Designing an antibody against a FeoA-like domain

The target is a ferrous iron transporter FeoA-like domain-containing protein from a marine sediment metagenome.

Target sequence: MTIDQLQSGQQGIITKVNCSDDWIQRLMVLGLVEGARVEYVGAAIGGDPIEIKLFGAPMSIQRKHAGKFFVNEIQN

Starting antibody Fv, numbered sequentially along VH and VL: VH: QVQLQESGAEVMKPGASVKISCKATGYTLTNDYIEWMKQRPGGGLEYIGEIDTFDGFTYYNEKFKGKATFTADTSSNTAYMQLSSLTSEDSAVYYCARLGKYGVYWGQGTTLTVSS VL: DIELTQSPATLSVTPGDSVSLSCRASQSISDYLHWYQQKSHEPPRLLIKYTSTSMSGIPSRFSGSGSGTDFTLSINSVETEDFGMYFCGQDKKEPDTFGGGTKLEIK

This is the structural model for those sequences.
Amino acid sequence: MTIDQLQSGQQGIITKVNCSDDWIQRLMVLGLVEGARVEYVGAAIGGDPIEIKLFGAPMSIQRKHAGKFFVNEIQN
Amino acid sequence: QVQLQESGAEVMKPGASVKISCKATGYTLTNDYIEWMKQRPGGGLEYIGEIDTFDGFTYYNEKFKGKATFTADTSSNTAYMQLSSLTSEDSAVYYCARLGKYGVYWGQGTTLTVSS
Amino acid sequence: DIELTQSPATLSVTPGDSVSLSCRASQSISDYLHWYQQKSHEPPRLLIKYTSTSMSGIPSRFSGSGSGTDFTLSINSVETEDFGMYFCGQDKKEPDTFGGGTKLEIK
Repeated sequence: MTIDQLQSGQQGIITKVNCSDDWIQRLMVLGLVEGARVEYVGAAIGGDPIEIKLFGAPMSIQRKHAGKFFVNEIQN
Repeated sequence: QVQLQESGAEVMKPGASVKISCKATGYTLTNDYIEWMKQRPGGGLEYIGEIDTFDGFTYYNEKFKGKATFTADTSSNTAYMQLSSLTSEDSAVYYCARLGKYGVYWGQGTTLTVSS
Repeated sequence: DIELTQSPATLSVTPGDSVSLSCRASQSISDYLHWYQQKSHEPPRLLIKYTSTSMSGIPSRFSGSGSGTDFTLSINSVETEDFGMYFCGQDKKEPDTFGGGTKLEIK
């Protein structure tokens, strides 16, 4: 599953990044890399952009870019 | 109320450059994605690219690399698109849109006419 | 680039008719398909995002369906204000692309 398929309050660990362009490389520089833990917070009106937490800091990501970050959902 | 106000219509000669502005009102242009589209008469929409106003990061559709350049000035709350080396193929209406799905906030459009 | 093919190119209808507009993608775009309305001399207006999610203020007579490569915009009981151009757009794979449009016109 990918980041954009999480729901509010769910967390995941990034397992794979489909790096195809400069947007994805920029997001990886910001810390969205394999092994990173993310929390899905919510979405703006219209379901995009998505708000996530990375290392406790909020950031906005476009849904089309979130779909290039594969995650394993974290259970209790 | 949130609005995007684009600069007025332009008539340009081939080979010139033009800079189209997109001023945000009703909110501060920070942590935002401004997208740019082209629409030729009788044609559909073409995505030119976008800018992240937080740090100025840009993405360009390959078709427009070297043609379009995006900037943003957060102090004036304005995003810009420069088109260079104008030809008649650049005659179109150009839109800016704030991300929230292309359609949350659109500028009114800037008509560019390039004539010899 | 992902090609979006809209059909028909023109729909001529009487107010009160129900219509369906088709958009087909050259490859799977999951649900990353959006519908826009554009009236003369106006910017496009987003109607439906992500296949089926209506934007705030859009009349309930507009609905979207589909997935993967085949998508439909439905308008139940067309009103006179609905005439104009309708575009589909995708943002699954960059560059973002748009269909050629369907003109909805009065019969």

All structures and changes in binding described here come from computation, not from experiment.

What happens on changing VH tyrosine 102 to glutamate, VL serine 30 to aspartate and VL lysine 92 to phenylalanine, when only the lysine even grazes the target, at Lys68? The mutant ranks better and becomes the current lead. VL Phe92 rests against Lys68 and hydrogen-bonds to it through its backbone, while VH Glu35 gains a salt bridge to target Lys64. Removing a lysine beside a lysine may help, but the three mutations cannot be separated.

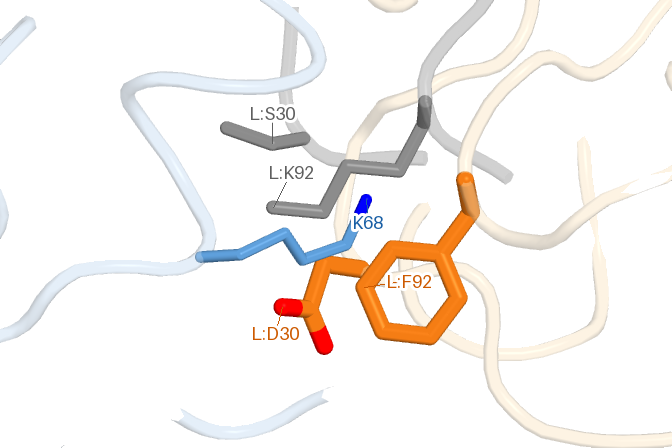
VL lysine 92 to phenylalanine and serine 30 to aspartate with target Lys68, old side chains in gray, new ones in orange and target residues in blue. Throughout, dashed lines are the polar contacts of just the one model drawn; some don't hold up in repeat predictions, and the text doesn't count them.

Can VH leucine 99, which lies against target Asp48 and Gln62, change to glutamate? This is predicted to impair binding, and no reliable pose emerges. A negative charge beside Asp48 is probably unwelcome.

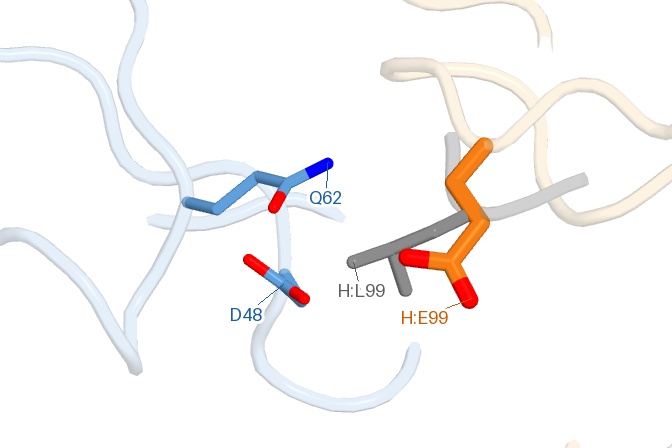
VH leucine 99 to glutamate, with target Asp48 and Gln62.

How about VH phenylalanine 57 to leucine with VL glutamate 94 to glutamine? The ring touches target Trp23 and Arg26, and the glutamate hydrogen-bonds along target Asp21, Asp22 and Trp23. The mutant ranks far worse, with no dependable pose. The lost ring, the lost charge or both could be responsible.

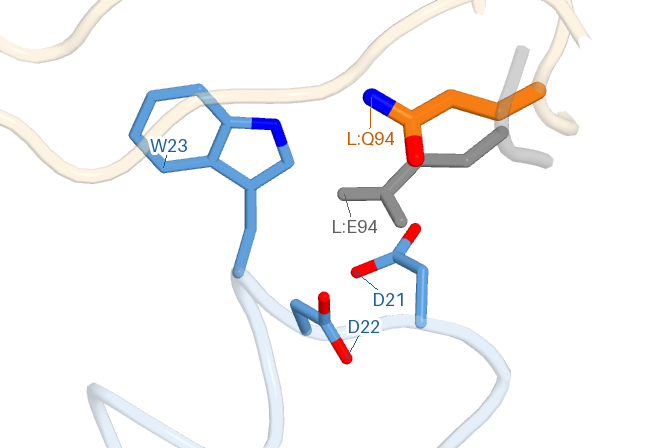
VL glutamate 94 to glutamine, with target Asp21, Asp22 and Trp23.

VH Gly100 brushes target Ala44, Asp48 and Pro49, and VL Asp91 leans on target Lys64. What follows from glycine 100 to aspartate with aspartate 91 to tyrosine? The pair ranks worse and leaves the pose uncertain. It may put acid too near Asp48, or bulk too near Lys64.

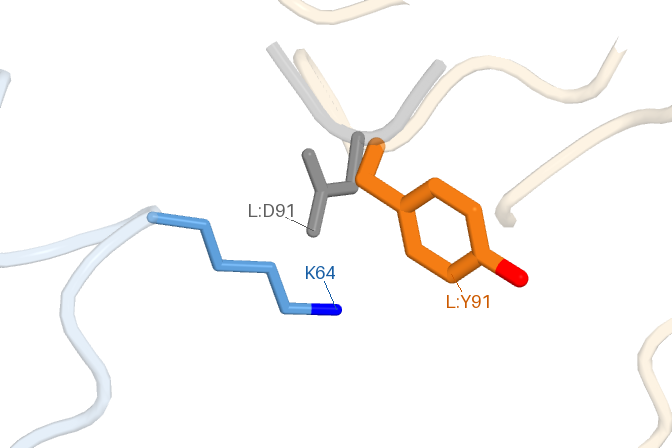
VL aspartate 91 to tyrosine, with target Lys64.

Does VL phenylalanine 92 to tyrosine matter, where the ring meets target Lys68? It is predicted to improve binding, making this the current lead. The Lys68 contacts persist, VH Tyr33 gains a hydrogen bond to target Ser60, and VL Glu94 settles against target Asp22. The added hydroxyl has no evident partner, so the benefit may be indirect.

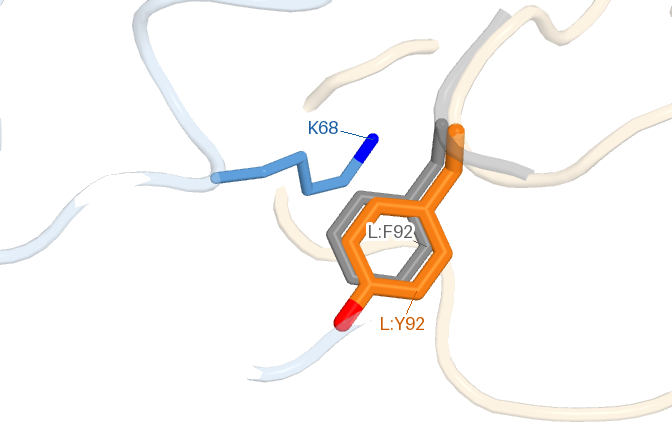
VL phenylalanine 92 to tyrosine, with target Lys68.

VH Tyr33 touches target Trp23, Pro49 and Gln62 and hydrogen-bonds to Ser60. What does tyrosine 33 to serine do? The mutant ranks far worse and cannot be placed reliably. Serine keeps a hydroxyl, but presumably lacks the reach and surface to span these residues.

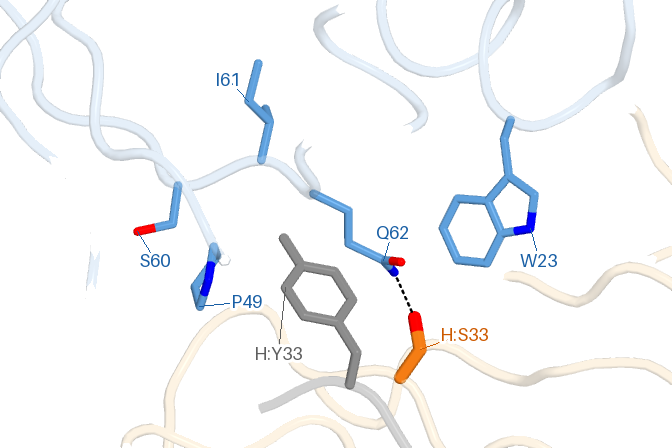
VH tyrosine 33 to serine, with target Trp23, Pro49, Ser60, Ile61 and Gln62.

And VL tyrosine 92 to methionine, replacing the ring beside target Lys68 with a flexible chain? This one ranks worse. The Lys68 contacts survive, but VH Tyr33 loses a hydrogen bond to target Ser60. That bond was also absent with phenylalanine, so tyrosine may support a subtly different fit.

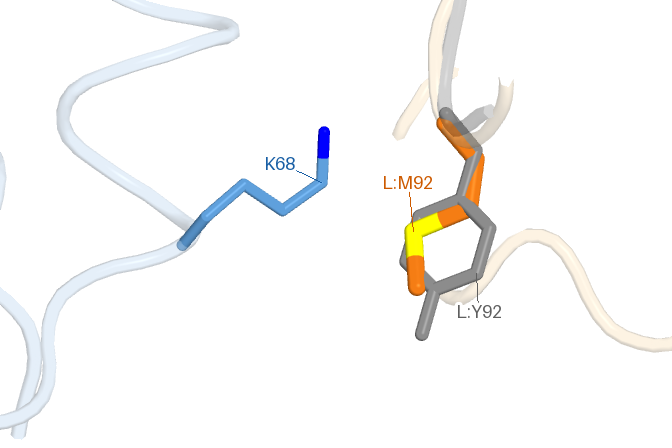
VL tyrosine 92 to methionine, with target Lys68.

What if VH leucine 99 goes to phenylalanine, VH glutamate 102 to leucine and VL aspartate 91 to proline? The leucine contacts target Asp48, Pro49 and Gln62, the glutamate has no lasting partner, and the aspartate meets target Lys64. Together they are predicted to impair binding greatly, and no convincing pose remains. Crowding by the ring or loop distortion by proline could explain it.

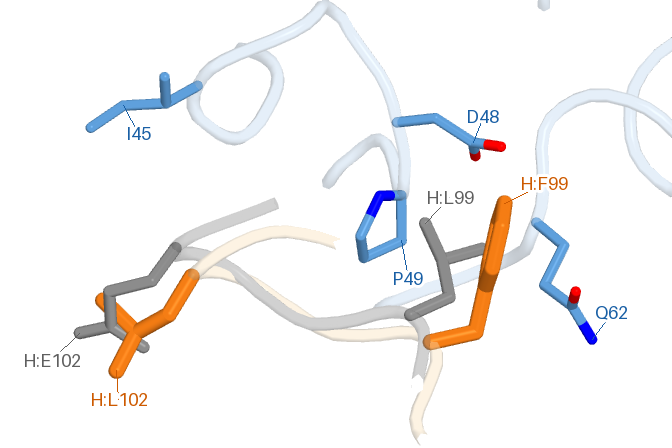
VH leucine 99 to phenylalanine and glutamate 102 to leucine, with target Ile45, Asp48, Pro49 and Gln62.

VL Glu94 sits near the like charges of target Asp21 and Asp22, while hydrogen-bonding to the backbone of Asp22 and Trp23. How does glutamate 94 to serine fare? It ranks far worse, without a trustworthy pose. Those hydrogen bonds apparently outweigh any repulsion.

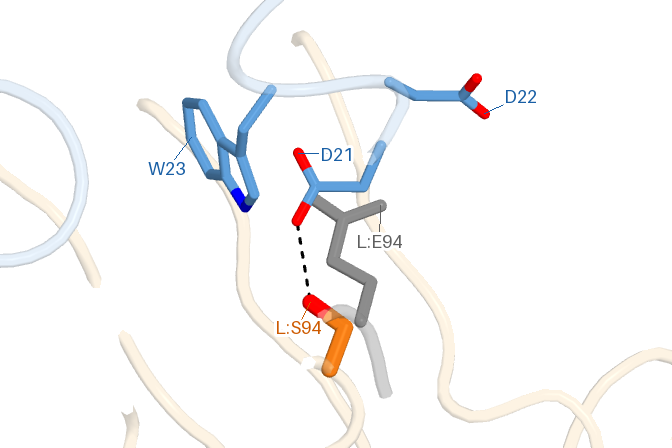
VL glutamate 94 to serine, with target Asp21, Asp22 and Trp23.

What about VL glutamate 94 to aspartate, offering that same target backbone a shorter acid? A large impairment of binding is predicted, and the pose is again unresolved. Charge alone seems insufficient. With serine and the earlier glutamine mutant, this suggests a need for both length and a carboxylate.

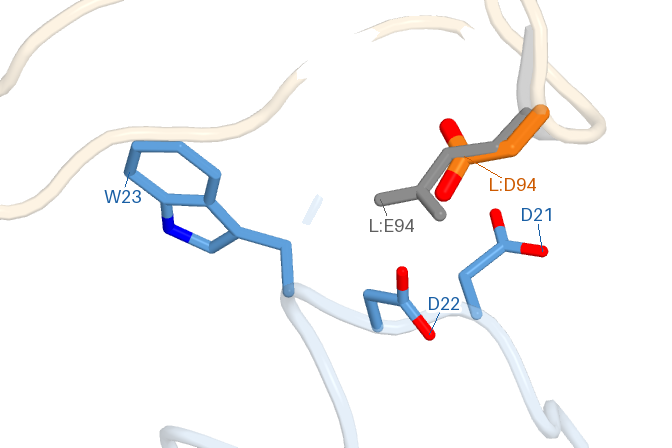
VL glutamate 94 to aspartate, laid onto the earlier design's pose, with target Asp21, Asp22 and Trp23.

VH Tyr27 has no stable target contact, and VH Glu35 forms a salt bridge with target Lys64. What comes of tyrosine 27 to phenylalanine with glutamate 35 to lysine? The mutant ranks better and is now the current lead. VH Lys35 sits near the like charge of Lys64, and VH Glu50 also loses its bridge to that residue. However, VH Asn31 gains a hydrogen bond to the backbone of target Ser60, and VH Phe54 reaches target Leu30. A shifted fit may more than repay the lost bridges.

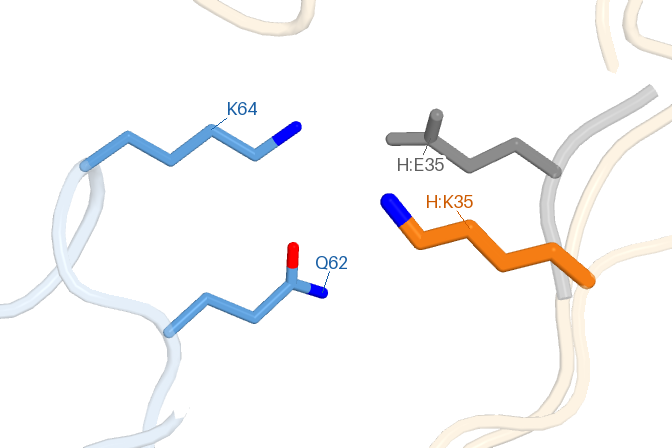
VH glutamate 35 to lysine, with target Gln62 and Lys64.

Suppose VH lysine 35, near target Lys64, returns to glutamate, and VL tyrosine 92, now just skimming Lys64, to phenylalanine? The result ranks far worse. VL Phe92 hydrogen-bonds through its backbone to target Lys68 and VH Glu50 bridges to Lys64 again, but VH Glu35 only grazes the target. The Ser60 and Leu30 contacts of VH Asn31 and Phe54 disappear, which may be the cost.

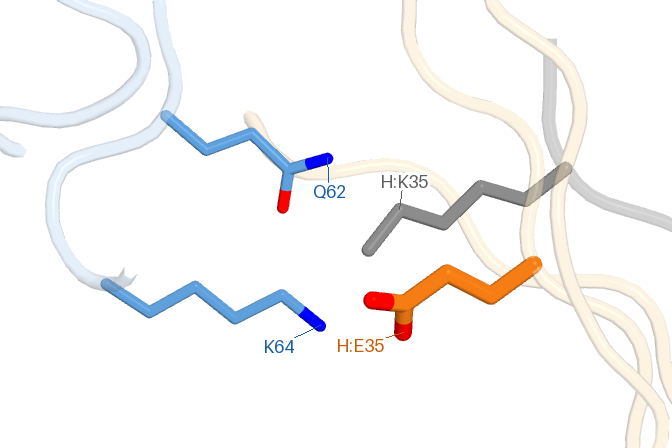
VH lysine 35 to glutamate, with target Gln62 and Lys64.

What if VH lysine 35 to glutamate and VL tyrosine 92 to phenylalanine are joined by VL methionine 55 to leucine, where methionine rests on target Gly46? This too is predicted to impair binding greatly. Leucine scarcely reaches Gly46, and the same Ser60 and Leu30 contacts vanish. The other two mutations already fare badly, so leucine's own effect is unclear.

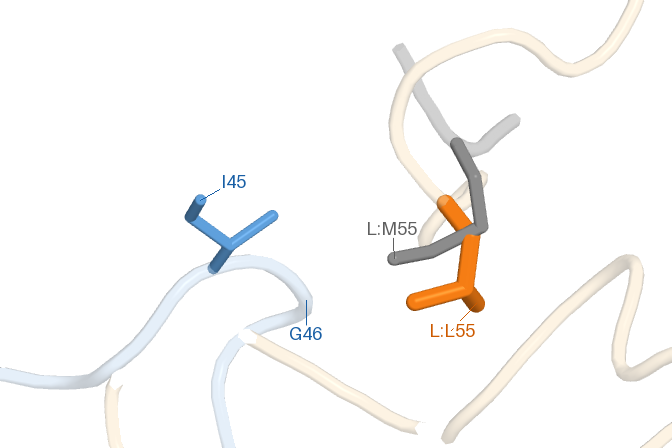
VL methionine 55 to leucine, with target Ile45 and Gly46.

VH Tyr33 now spans target Trp23, Pro49, Ser60, Ile61 and Gln62, while VH Leu99 covers Asp48, Pro49 and Gln62. How do tyrosine 33 to isoleucine and leucine 99 to methionine compare? They rank far worse. Isoleucine retains only Gln62 and methionine only Asp48, suggesting that shape matters here beyond hydrophobicity.

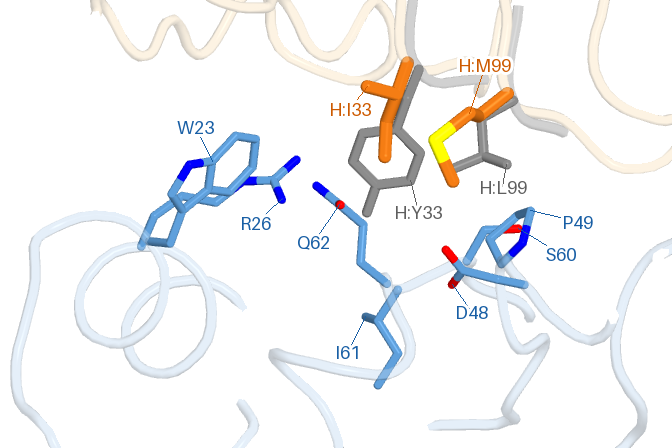
VH tyrosine 33 to isoleucine and leucine 99 to methionine, with target Trp23, Arg26, Asp48, Pro49, Ser60, Ile61 and Gln62.

What of VH tyrosine 33 to aspartate, VH glycine 103 to leucine and VL aspartate 96 to serine? The tyrosine covers that same patch, the glycine brushes target Ile45, and the aspartate forms a salt bridge with target Lys64. The mutant ranks far worse, with no credible pose. Losing the ring may be enough, though the missing bridge and added bulk could contribute.

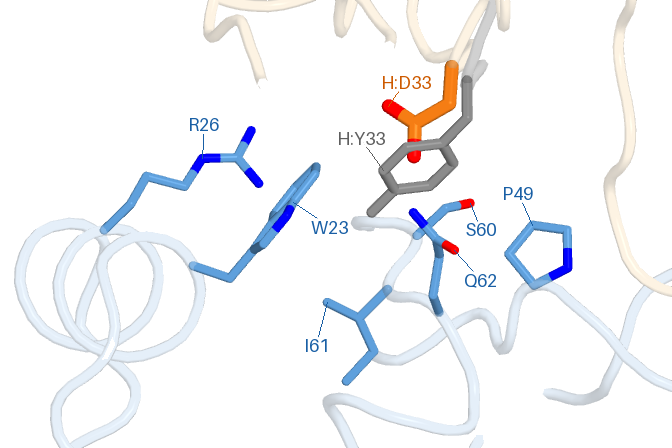
VH tyrosine 33 to aspartate, laid onto the earlier design's pose, with target Trp23, Arg26, Pro49, Ser60, Ile61 and Gln62.

What does VH lysine 35 to glutamate do alone, beside target Lys64? It is predicted to impair binding greatly. The glutamate hardly meets Gln62 or Lys64, and although VH Glu50 recovers its salt bridge, VH Asn31 and Phe54 let go of target Ser60 and Leu30. This isolates the value of VH Lys35, which probably acts through the overall fit.

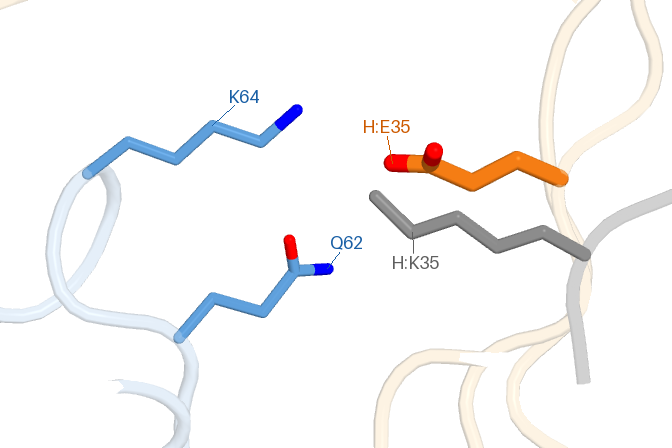
VH lysine 35 to glutamate, with target Gln62 and Lys64.

VH Thr28 makes no persistent target contact. What happens when threonine 28 to serine accompanies VH lysine 35 to glutamate and VL tyrosine 92 to phenylalanine, both near target Lys64? The mutant ranks worse. The same Ser60 and Leu30 contacts are lost, while VL Phe92 lies against target Lys68 and VH Tyr59 against target Asp22. VH Ser28 has no steady partner either, so the contacts do not clearly explain the milder setback.

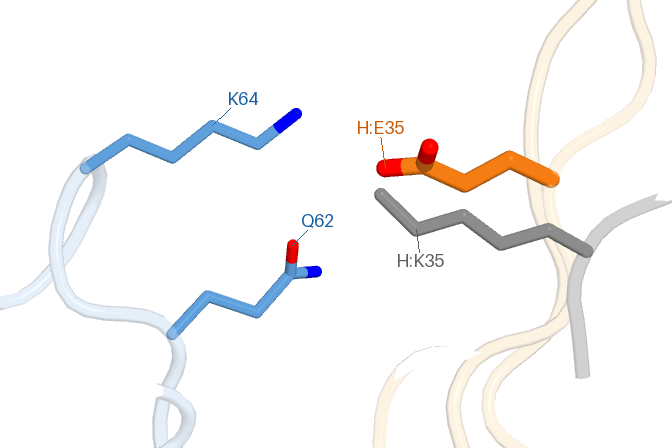
VH lysine 35 to glutamate, with target Gln62 and Lys64.

The best design overall therefore carries VH Phe27, Lys35 and Glu102 with VL Asp30 and Tyr92. It ranks far better than the start, and its predicted interface is moderately confident.

Final sequence: VH: QVQLQESGAEVMKPGASVKISCKATGFTLTNDYIKWMKQRPGGGLEYIGEIDTFDGFTYYNEKFKGKATFTADTSSNTAYMQLSSLTSEDSAVYYCARLGKEGVYWGQGTTLTVSS VL: DIELTQSPATLSVTPGDSVSLSCRASQSIDDYLHWYQQKSHEPPRLLIKYTSTSMSGIPSRFSGSGSGTDFTLSINSVETEDFGMYFCGQDYKEPDTFGGGTKLEIK

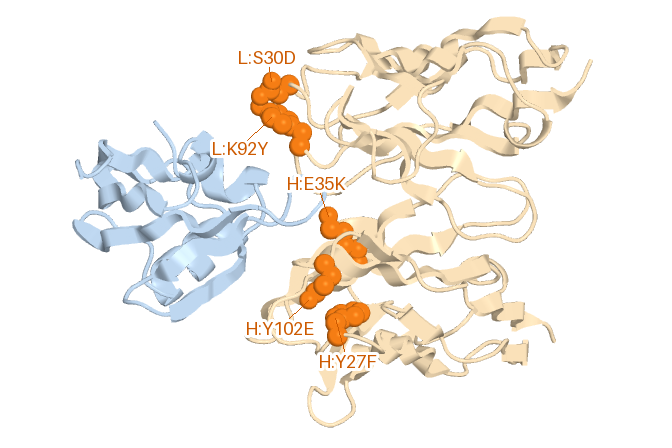
The final complex, with the target pale blue, the binder pale orange and side chains that differ from the start as orange spheres.

The predictions favor a tyrosine at VH 33, spanning target Trp23, Pro49 and Ser60 to Gln62, and a leucine at VH 99 against target Asp48, Pro49 and Gln62. They favor a full-length glutamate at VL 94, by target Trp23, and tyrosine at VL 92. Lysine is preferred at VH 35 despite nearby target Lys64, apparently because it helps VH Asn31 and Phe54 reach target Ser60 and Leu30.

Other modelled contacts were not tested singly. VH Phe57 and Tyr59 lie against target Trp23, and acids meet the target's basic residues: VH Asp52 and Asp55 at Arg26, VL Asp31 at Arg63, and VL Asp96 at Lys64. The predictions argue against shrinking VH 33, putting acid at VH 99 or shortening VL 94, and against judging any position by its nearest charge alone.